A phenylalanine sits in a loop of this DUF4251 domain-containing protein, offering a binder an aromatic ring right beside backbone available for hydrogen bonding. The binder here is a nanobody. Every structure and binding outcome below is a computational prediction, and none comes from an assay.

The target sequence is: MKRFVFFISMIFVLFSCASSKNVTQAEIDNLNALIESKTFEIEAEWAEPMVTNAMAQIANAGLLPIGSNAGNINLVGNSNFFKMKKDTVAAYLPYFGERQAGGSYGGTDIGIEFEGVPKDLVVSEDKENSYKISFKIKDKNTTTENYNVIVRVYPSLSSTIYVNSTQKNSIRYRGKVLKTSEEK

The starting nanobody, numbered sequentially along its chain, is: QVQLVESGGSLVQPGGSLRLSCAASGRDLSWFIIGWFRQAPGKEREFVAAILWPNSSANYADSAKGRFTLSRDNTKNTVYLQMNSLKPDDTAVYYCAAVNLGGLSGGGLKFDYWGQGTQVTVSS

Computed backbone of the complex, before any changes:
Amino acid sequence: MKRFVFFISMIFVLFSCASSKNVTQAEIDNLNALIESKTFEIEAEWAEPMVTNAMAQIANAGLLPIGSNAGNINLVGNSNFFKMKKDTVAAYLPYFGERQAGGSYGGTDIGIEFEGVPKDLVVSEDKENSYKISFKIKDKNTTTENYNVIVRVYPSLSSTIYVNSTQKNSIRYRGKVLKTSEEK
Amino acid sequence: QVQLVESGGSLVQPGGSLRLSCAASGRDLSWFIIGWFRQAPGKEREFVAAILWPNSSANYADSAKGRFTLSRDNTKNTVYLQMNSLKPDDTAVYYCAAVNLGGLSGGGLKFDYWGQGTQVTVSS
């Protein structure tokens, strides 16, 4: 009884793992074509900032969107983007967190904004038939702020965007590639 | 730089209503918490209500729940505080305040931008 139940449980675990990787060849091929085109847009649905005391206090005061916490902020209803178009990249992404020494203070341009030709652009295959896109770029408005950016895109078109800056804490976004839609 | 201008404060009778407005200006007002505080004579300033711009979620102090409604108009960059069933205890200077979620202080939640205040007086 005990050994038979253990054997059945082991079989179910194997089937569950196989089922959780329900990626079709058509999805893989579509992602390959998308990456080769170098033309797509990602909309972030969640921001994952560094959890700080200030962010925790805002969360405890109930001032975050419904379903959010200090490390996982719902972006539904907020305009944002990451775009790649041939030789250029552009982004307008919200930043959440504390002010850093040497950064901008007191303004409305604290977010992550860039537009231009990326430096050190690398596109590579990664785990789970995904693609990793990494590059460096300067902030659009503040020439002293530099970003290291890593974008991952999966066959499901789920995406992550990781941004590291000398003037901001690191932040990650989760979102999706927009299907054939384009911001006007 | 964000500027906040309040309006709508006046004298009303108990049980009356007022709508306060806070006009906010700046180049990018996304990701701001904009809210209302009040200070009665001889008392500490207290939180009333706040909303995350541009999200419609609002948070209220216990004293405001059920009587006050916070709303916004993104086309006018304006936050409204609708105050109903006003009581003499609601008499105070009401301040609009704002803070950017991307520019928080390390010591905790602190509002960086403040308006000049608008007087609300509830008396017969």

That phenylalanine is target F96. Binder W31 in CDR1 and L101 in CDR3 both rest against it, while CDR3 residues 101–104 pair with the backbone of target Y95, G97 and R99. Binder L104 and L109 lie against a helix bearing target I58, CDR2 covers the loop around target L63, and binder D112 forms a salt bridge with target R99. Each mutant is made from, and compared with, the parent, meaning the best design so far.

Combining W31→Y, P54→Y, L109→K and D112→E is predicted to weaken binding. Binder Y31 gives up target L75 and N78, which Y54 picks up as the nanobody shifts. Binder K109 loses the packing against target I58, and E112 loses the salt bridge. These losses may outweigh the gains, though no single substitution can be blamed.

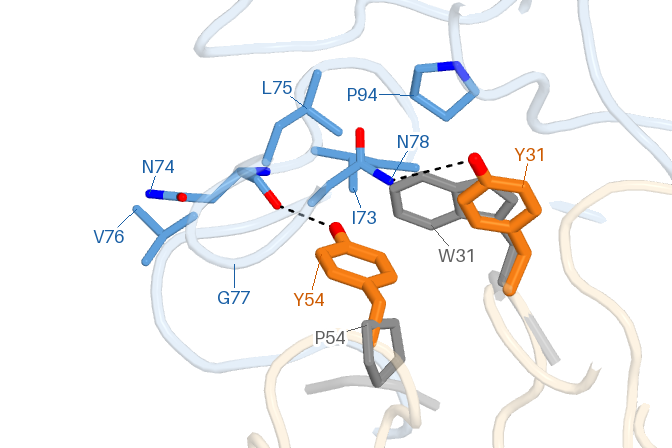
W31→Y and P54→Y near target L75, N78 and P94, with old side chains gray, new ones orange and target residues blue. Each close-up shows one of several predicted models, with close polar atoms joined by dashes; the text counts only contacts that most of the models share.

D28→N alone is expected to reduce affinity. This CDR1 residue keeps its hydrogen bond to target Y92 and adds one to the T108 backbone. Elsewhere, binder W31 trades target N78 for L93 and G111, and binder L104 leaves target M55. The contacts give no clear reason for the decline.

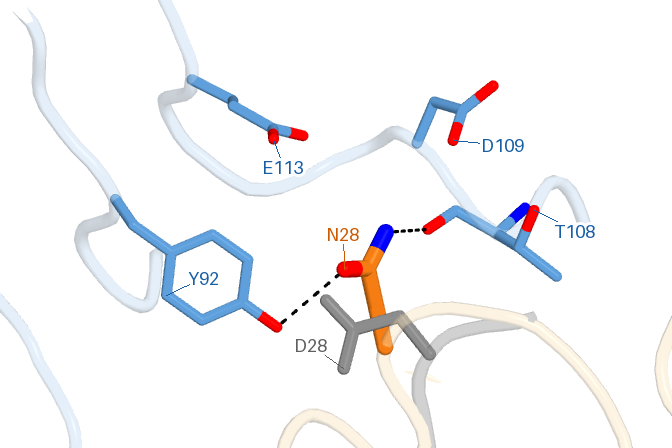
D28→N beside target Y92, T108 and D109.

Pairing D28→N with I33→L leaves predicted binding about the same, so the starting design remains the parent. Binder N28 now also hydrogen-bonds to target D109, while L33 keeps target L63 but loses I58. Since D28→N alone is unfavorable, the leucine appears to compensate, perhaps by changing how CDR1 sits.

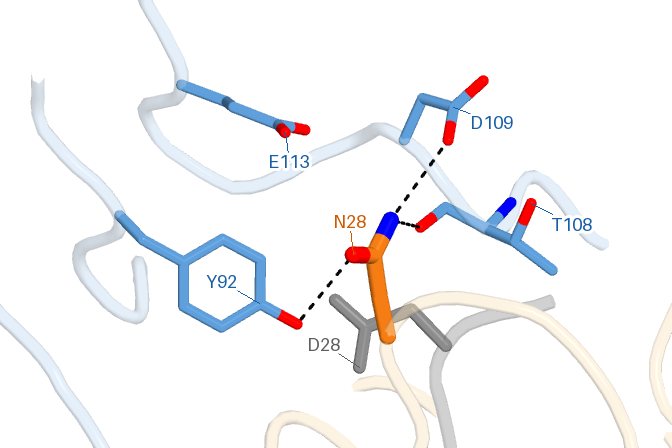
D28→N with target Y92, T108, D109 and E113.

G106→P in CDR3 is predicted to strengthen binding, and this mutant becomes the parent. Glycine and proline both merely graze target E98, so direct contact does not explain the gain. Proline restricts the backbone and may hold the loop nearer its bound shape.

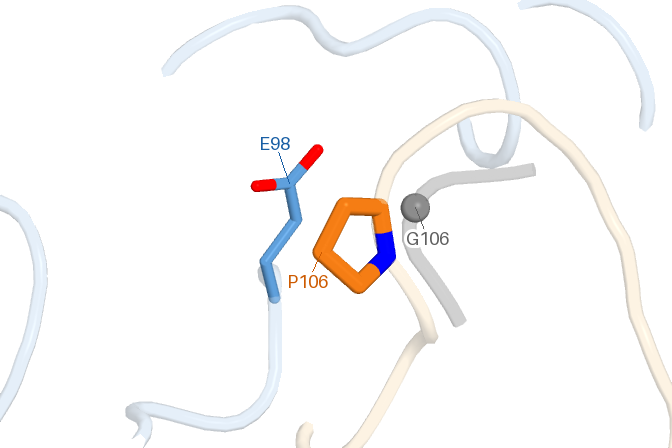
G106→P next to target E98.

With A50→Y and L104→I, expected affinity drops sharply. In the parent, binder A50 touches target L63, and L104 fits against target A54, M55 and I58 while pairing with the G97 and R99 backbone. The mutant cannot be placed reliably, so a crowded tyrosine or an awkward β-branched isoleucine remains conjecture.

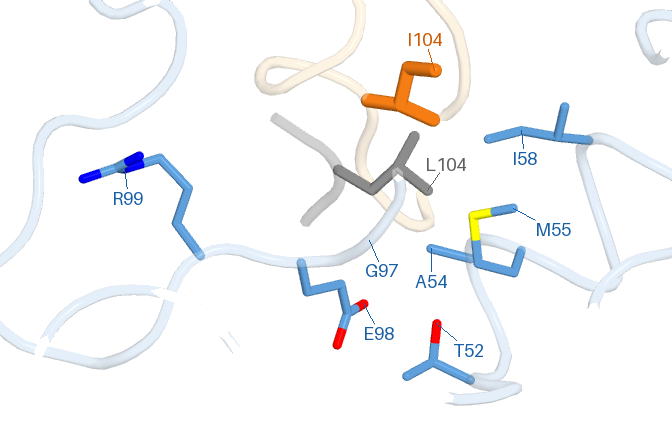
L104→I among target A54, M55, I58 and G97.

The CDR3 substitutions G107→L and L109→F are predicted to weaken binding greatly. Binder L107 finds almost nothing to touch, and F109 keeps target Q57 and I58 but exchanges A54 for L63. The nanobody shifts, moving its W31 off target P65, I73 and L75 and onto Y92, L93 and I110. Added bulk in CDR3 may thus disturb packing in another loop.

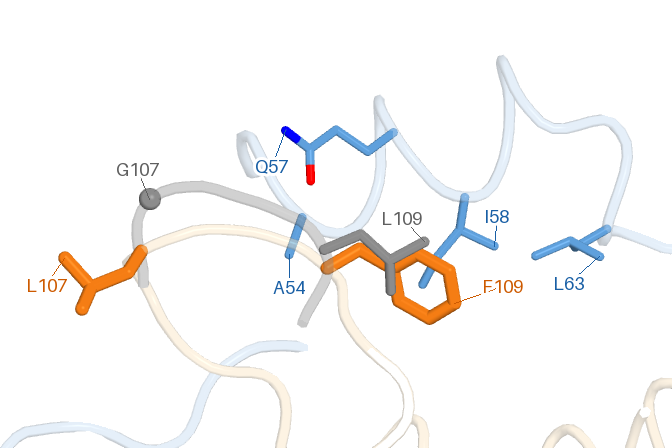
L109→F and G107→L with target A54, Q57, I58 and L63.

S105→N together with P106→A is expected to reduce affinity. Binder S105 hydrogen-bonds to target R99 in the parent, and asparagine does not reproduce that bond. Alanine, like proline, only skims target E98. The cost could come from the missing bond, a looser loop or both.

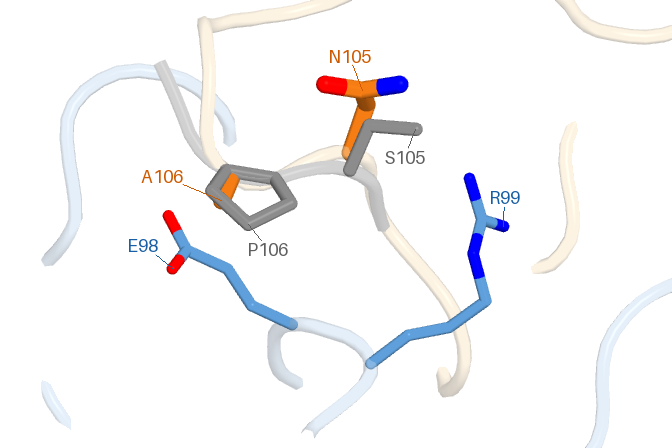
S105→N and P106→A beside target E98 and R99.

L52→T with N100→H is expected to enhance affinity, and both substitutions are carried forward. In CDR2, threonine replaces leucine's packing against target L63, L64 and P65 with a hydrogen bond to the L63 backbone, while binder N55 and S56 gain contact with that loop. Binder H100 rests on target I110, as asparagine does in the parent. Either change could supply the benefit.

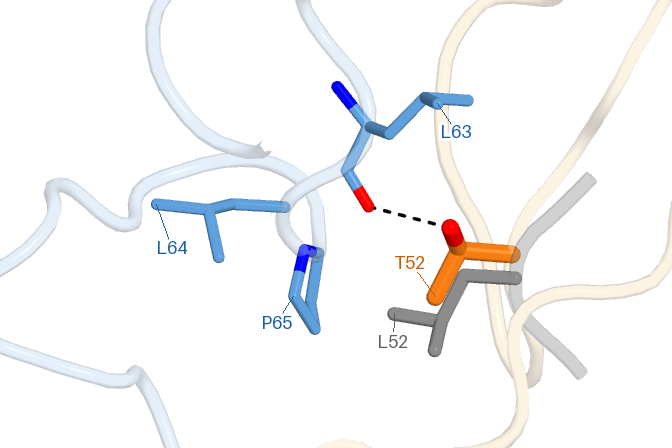
L52→T alongside target L63, L64 and P65.

S57→N makes no appreciable difference to predicted binding and is not kept. Both side chains sit at the margin of target G62 and L63, with asparagine also brushing I66, so this CDR2 position probably has little at stake.

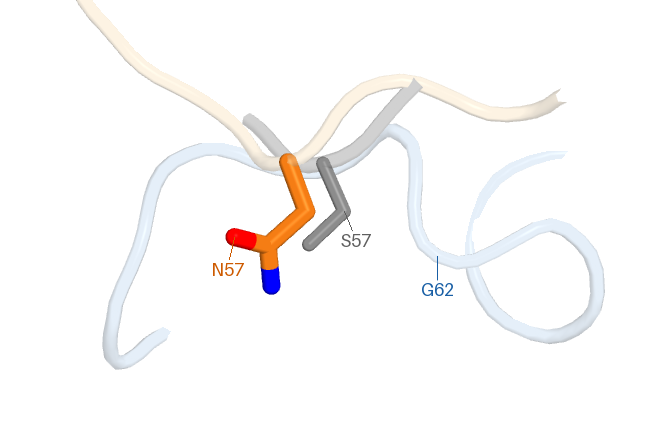
S57→N near target G62.

A mutant carrying I33→V, P54→M, G102→R and L104→P is predicted to weaken binding severely. It yields no dependable complex, leaving only the parent to reason from. There, binder L104 pairs with the backbone of target G97 and R99, and proline would lack the amide hydrogen for such pairing. Arginine might also be too large where binder G102 runs past target Y95 and F96.

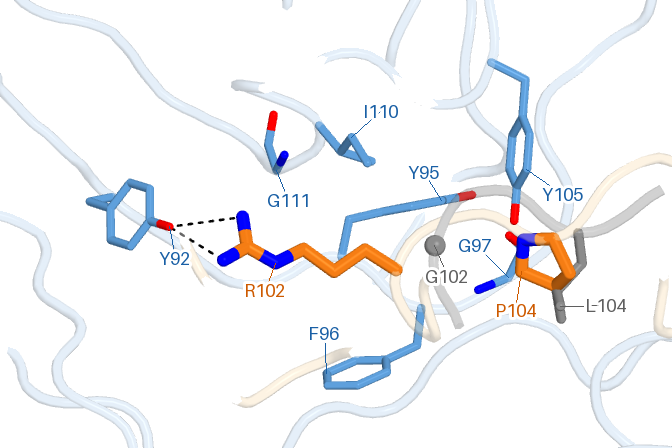
L104→P and G102→R with target Y95, F96, G97 and I110.

Together, I33→L, T52→L, G103→Y and S105→P are predicted to strengthen binding, giving a new parent. Binder Y103 preserves glycine's backbone bond to target G97, adds one to R99, and lays its ring against target R99, S104, G107 and I110, with a hydrogen bond to that serine. Binder P105 also leans on target R99. Binder L33 now reaches target L63 as well as I58, and the restored L52 covers target L63 and L64. Tyrosine filling unused space is an attractive explanation, but its share is not isolated.

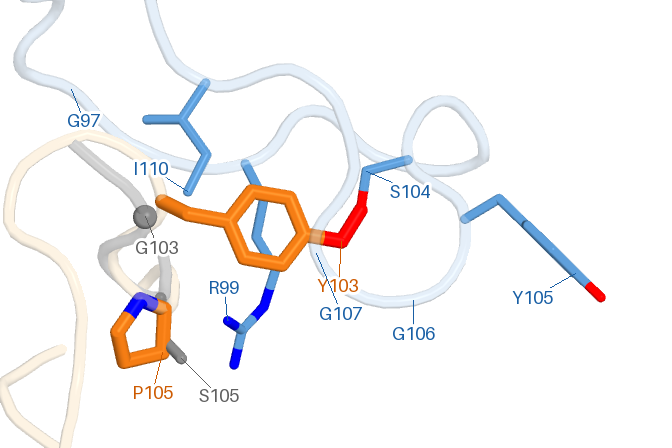
G103→Y and S105→P among target G97, R99, S104, G107 and I110.

A large reduction in affinity is expected from A58→G, N59→D, L101→M and L104→F. Binder M101 retains target I58 but loses M55, F96 and the backbone bond to G97. Binder F104 keeps its backbone pairing yet also loses target M55, and D59 no longer hydrogen-bonds to the target A61 backbone. Leucine's compact shape may suit the space between helix and loop better than either replacement.

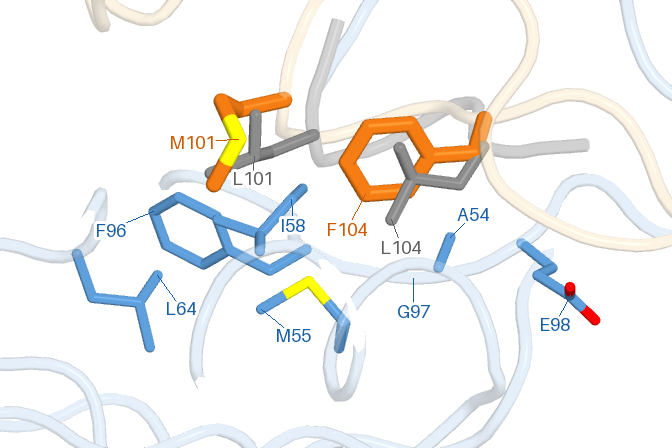
L104→F and L101→M near target M55, I58, F96 and G97.

With N55→S, predicted affinity is essentially unchanged, and the parent stays. Serine hydrogen-bonds to the target L63 backbone where asparagine makes only glancing contact, while binder Q1 loses its bond to target G106. A new hydrogen bond may earn little when it must displace water.

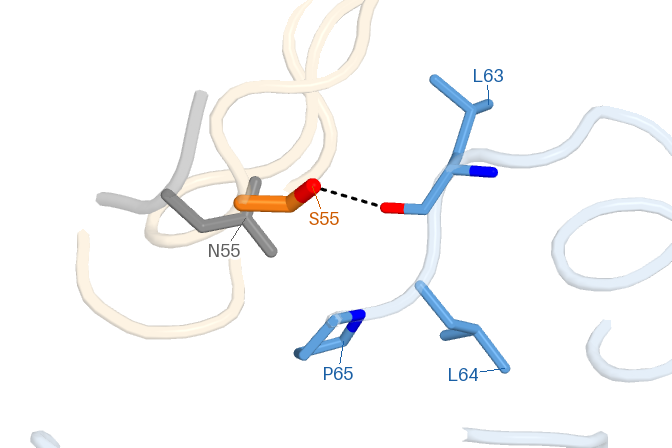
N55→S beside target L63, L64 and P65.

L52→F, H100→N, P106→R and L109→I are jointly predicted to weaken binding markedly. Binder F52 leaves target L63 and L64 for P65, I73 and F96, while binder W31 loses P65 and I73, suggesting that the rings compete. Binder N100 comes away from target I110, and I109 from target A54. Binder R106 gains contacts with target E98 and R99, but sacrifices any stiffening that proline provides.

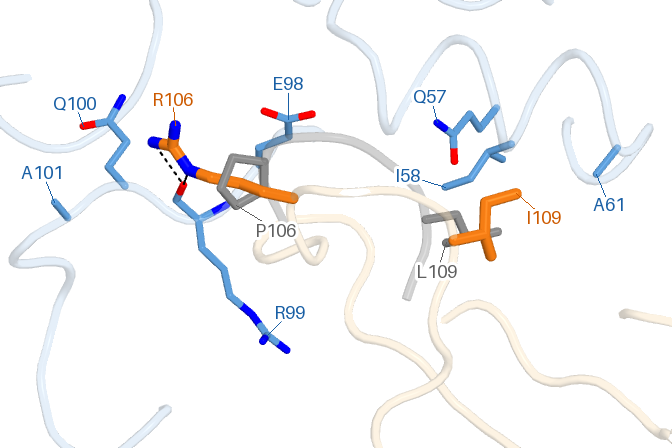
L109→I and P106→R with target Q57, I58, E98 and R99.

W31→L plus P106→Y is expected to reduce affinity. Leucine still meets target P94 and F96, but no longer spans P65, I73, L75 and N78 as the broad indole does. Binder Y106 scarcely reaches target E98. Both lost coverage and a more flexible CDR3 are plausible causes.

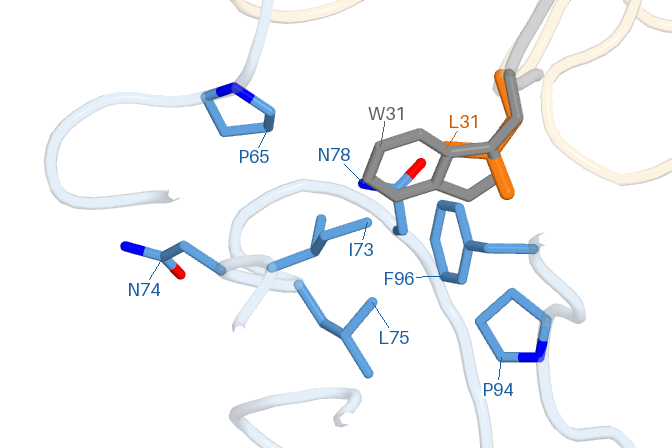
W31→L amid target P65, I73, L75, N78, P94 and F96.

For W31→L, L33→W, Y103→F and D112→Y, the prediction is much weaker binding. No trustworthy bound arrangement emerges, so the new contacts are unknown. Chemically, the mutant removes the binder's W31 indole, its Y103 hydroxyl and the charge that pairs with target R99, while adding bulk beside target I58 and L63.

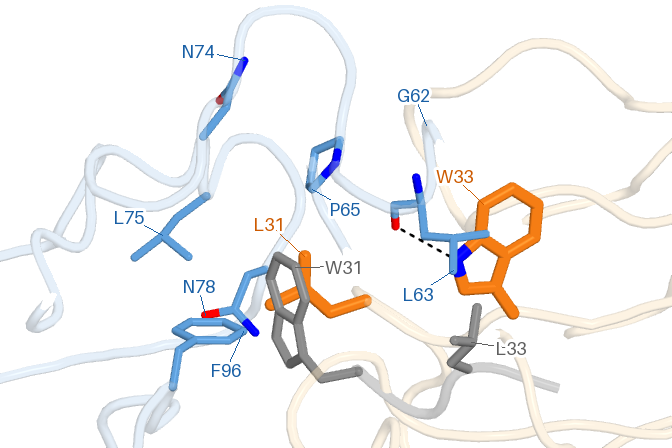
W31→L and L33→W near target L63, P65, L75 and F96.

The best design overall carries I33→L, N100→H, G103→Y, S105→P and G106→P, with position 52 back at leucine. It is predicted to bind far more strongly than the starting nanobody, and its interface is modelled with confidence.

Its sequence is: QVQLVESGGSLVQPGGSLRLSCAASGRDLSWFLIGWFRQAPGKEREFVAAILWPNSSANYADSAKGRFTLSRDNTKNTVYLQMNSLKPDDTAVYYCAAVHLGYLPPGGLKFDYWGQGTQVTVSS

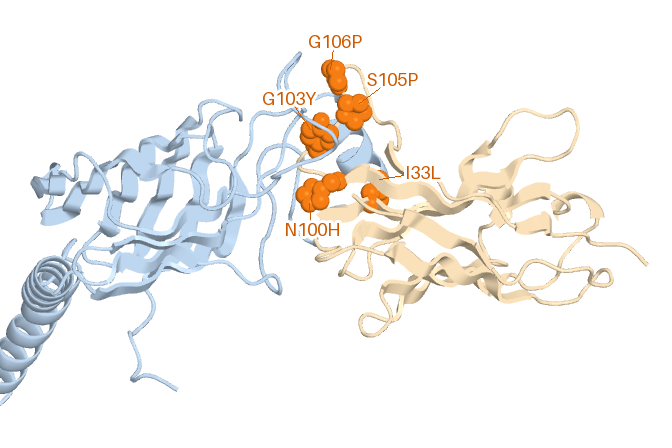
The whole final complex, with the target pale blue, the binder pale orange and side chains that differ from the start as orange spheres.

Against this target, the predictions favor a CDR3 that pairs with the backbone of target G97 and R99 while presenting leucines at binder 101, 104 and 109 to the helix around target I58. Proline at binder 106 is the only substitution that improves a parent on its own. Histidine at 100, tyrosine at 103 and proline at 105 are favored within combinations, and together cover target I110, S104 and R99. Binder D112 supplies that arginine's charged partner.

Outside CDR3, the predictions favor a broad tryptophan at binder 31 over target L75, P94 and F96, medium-sized side chains such as leucine at binder 33 and 52 beside target L63, and asparagine at binder 59 to bond with the target A61 backbone. Binder 55 and 57 tolerate small polar swaps. Although the evidence comes from combined substitutions, the changes to avoid are shrinking W31, placing aromatics at binder 33, 50 or 52, replacing the CDR3 leucines or P106, and giving up the backbone pairing or the salt bridge.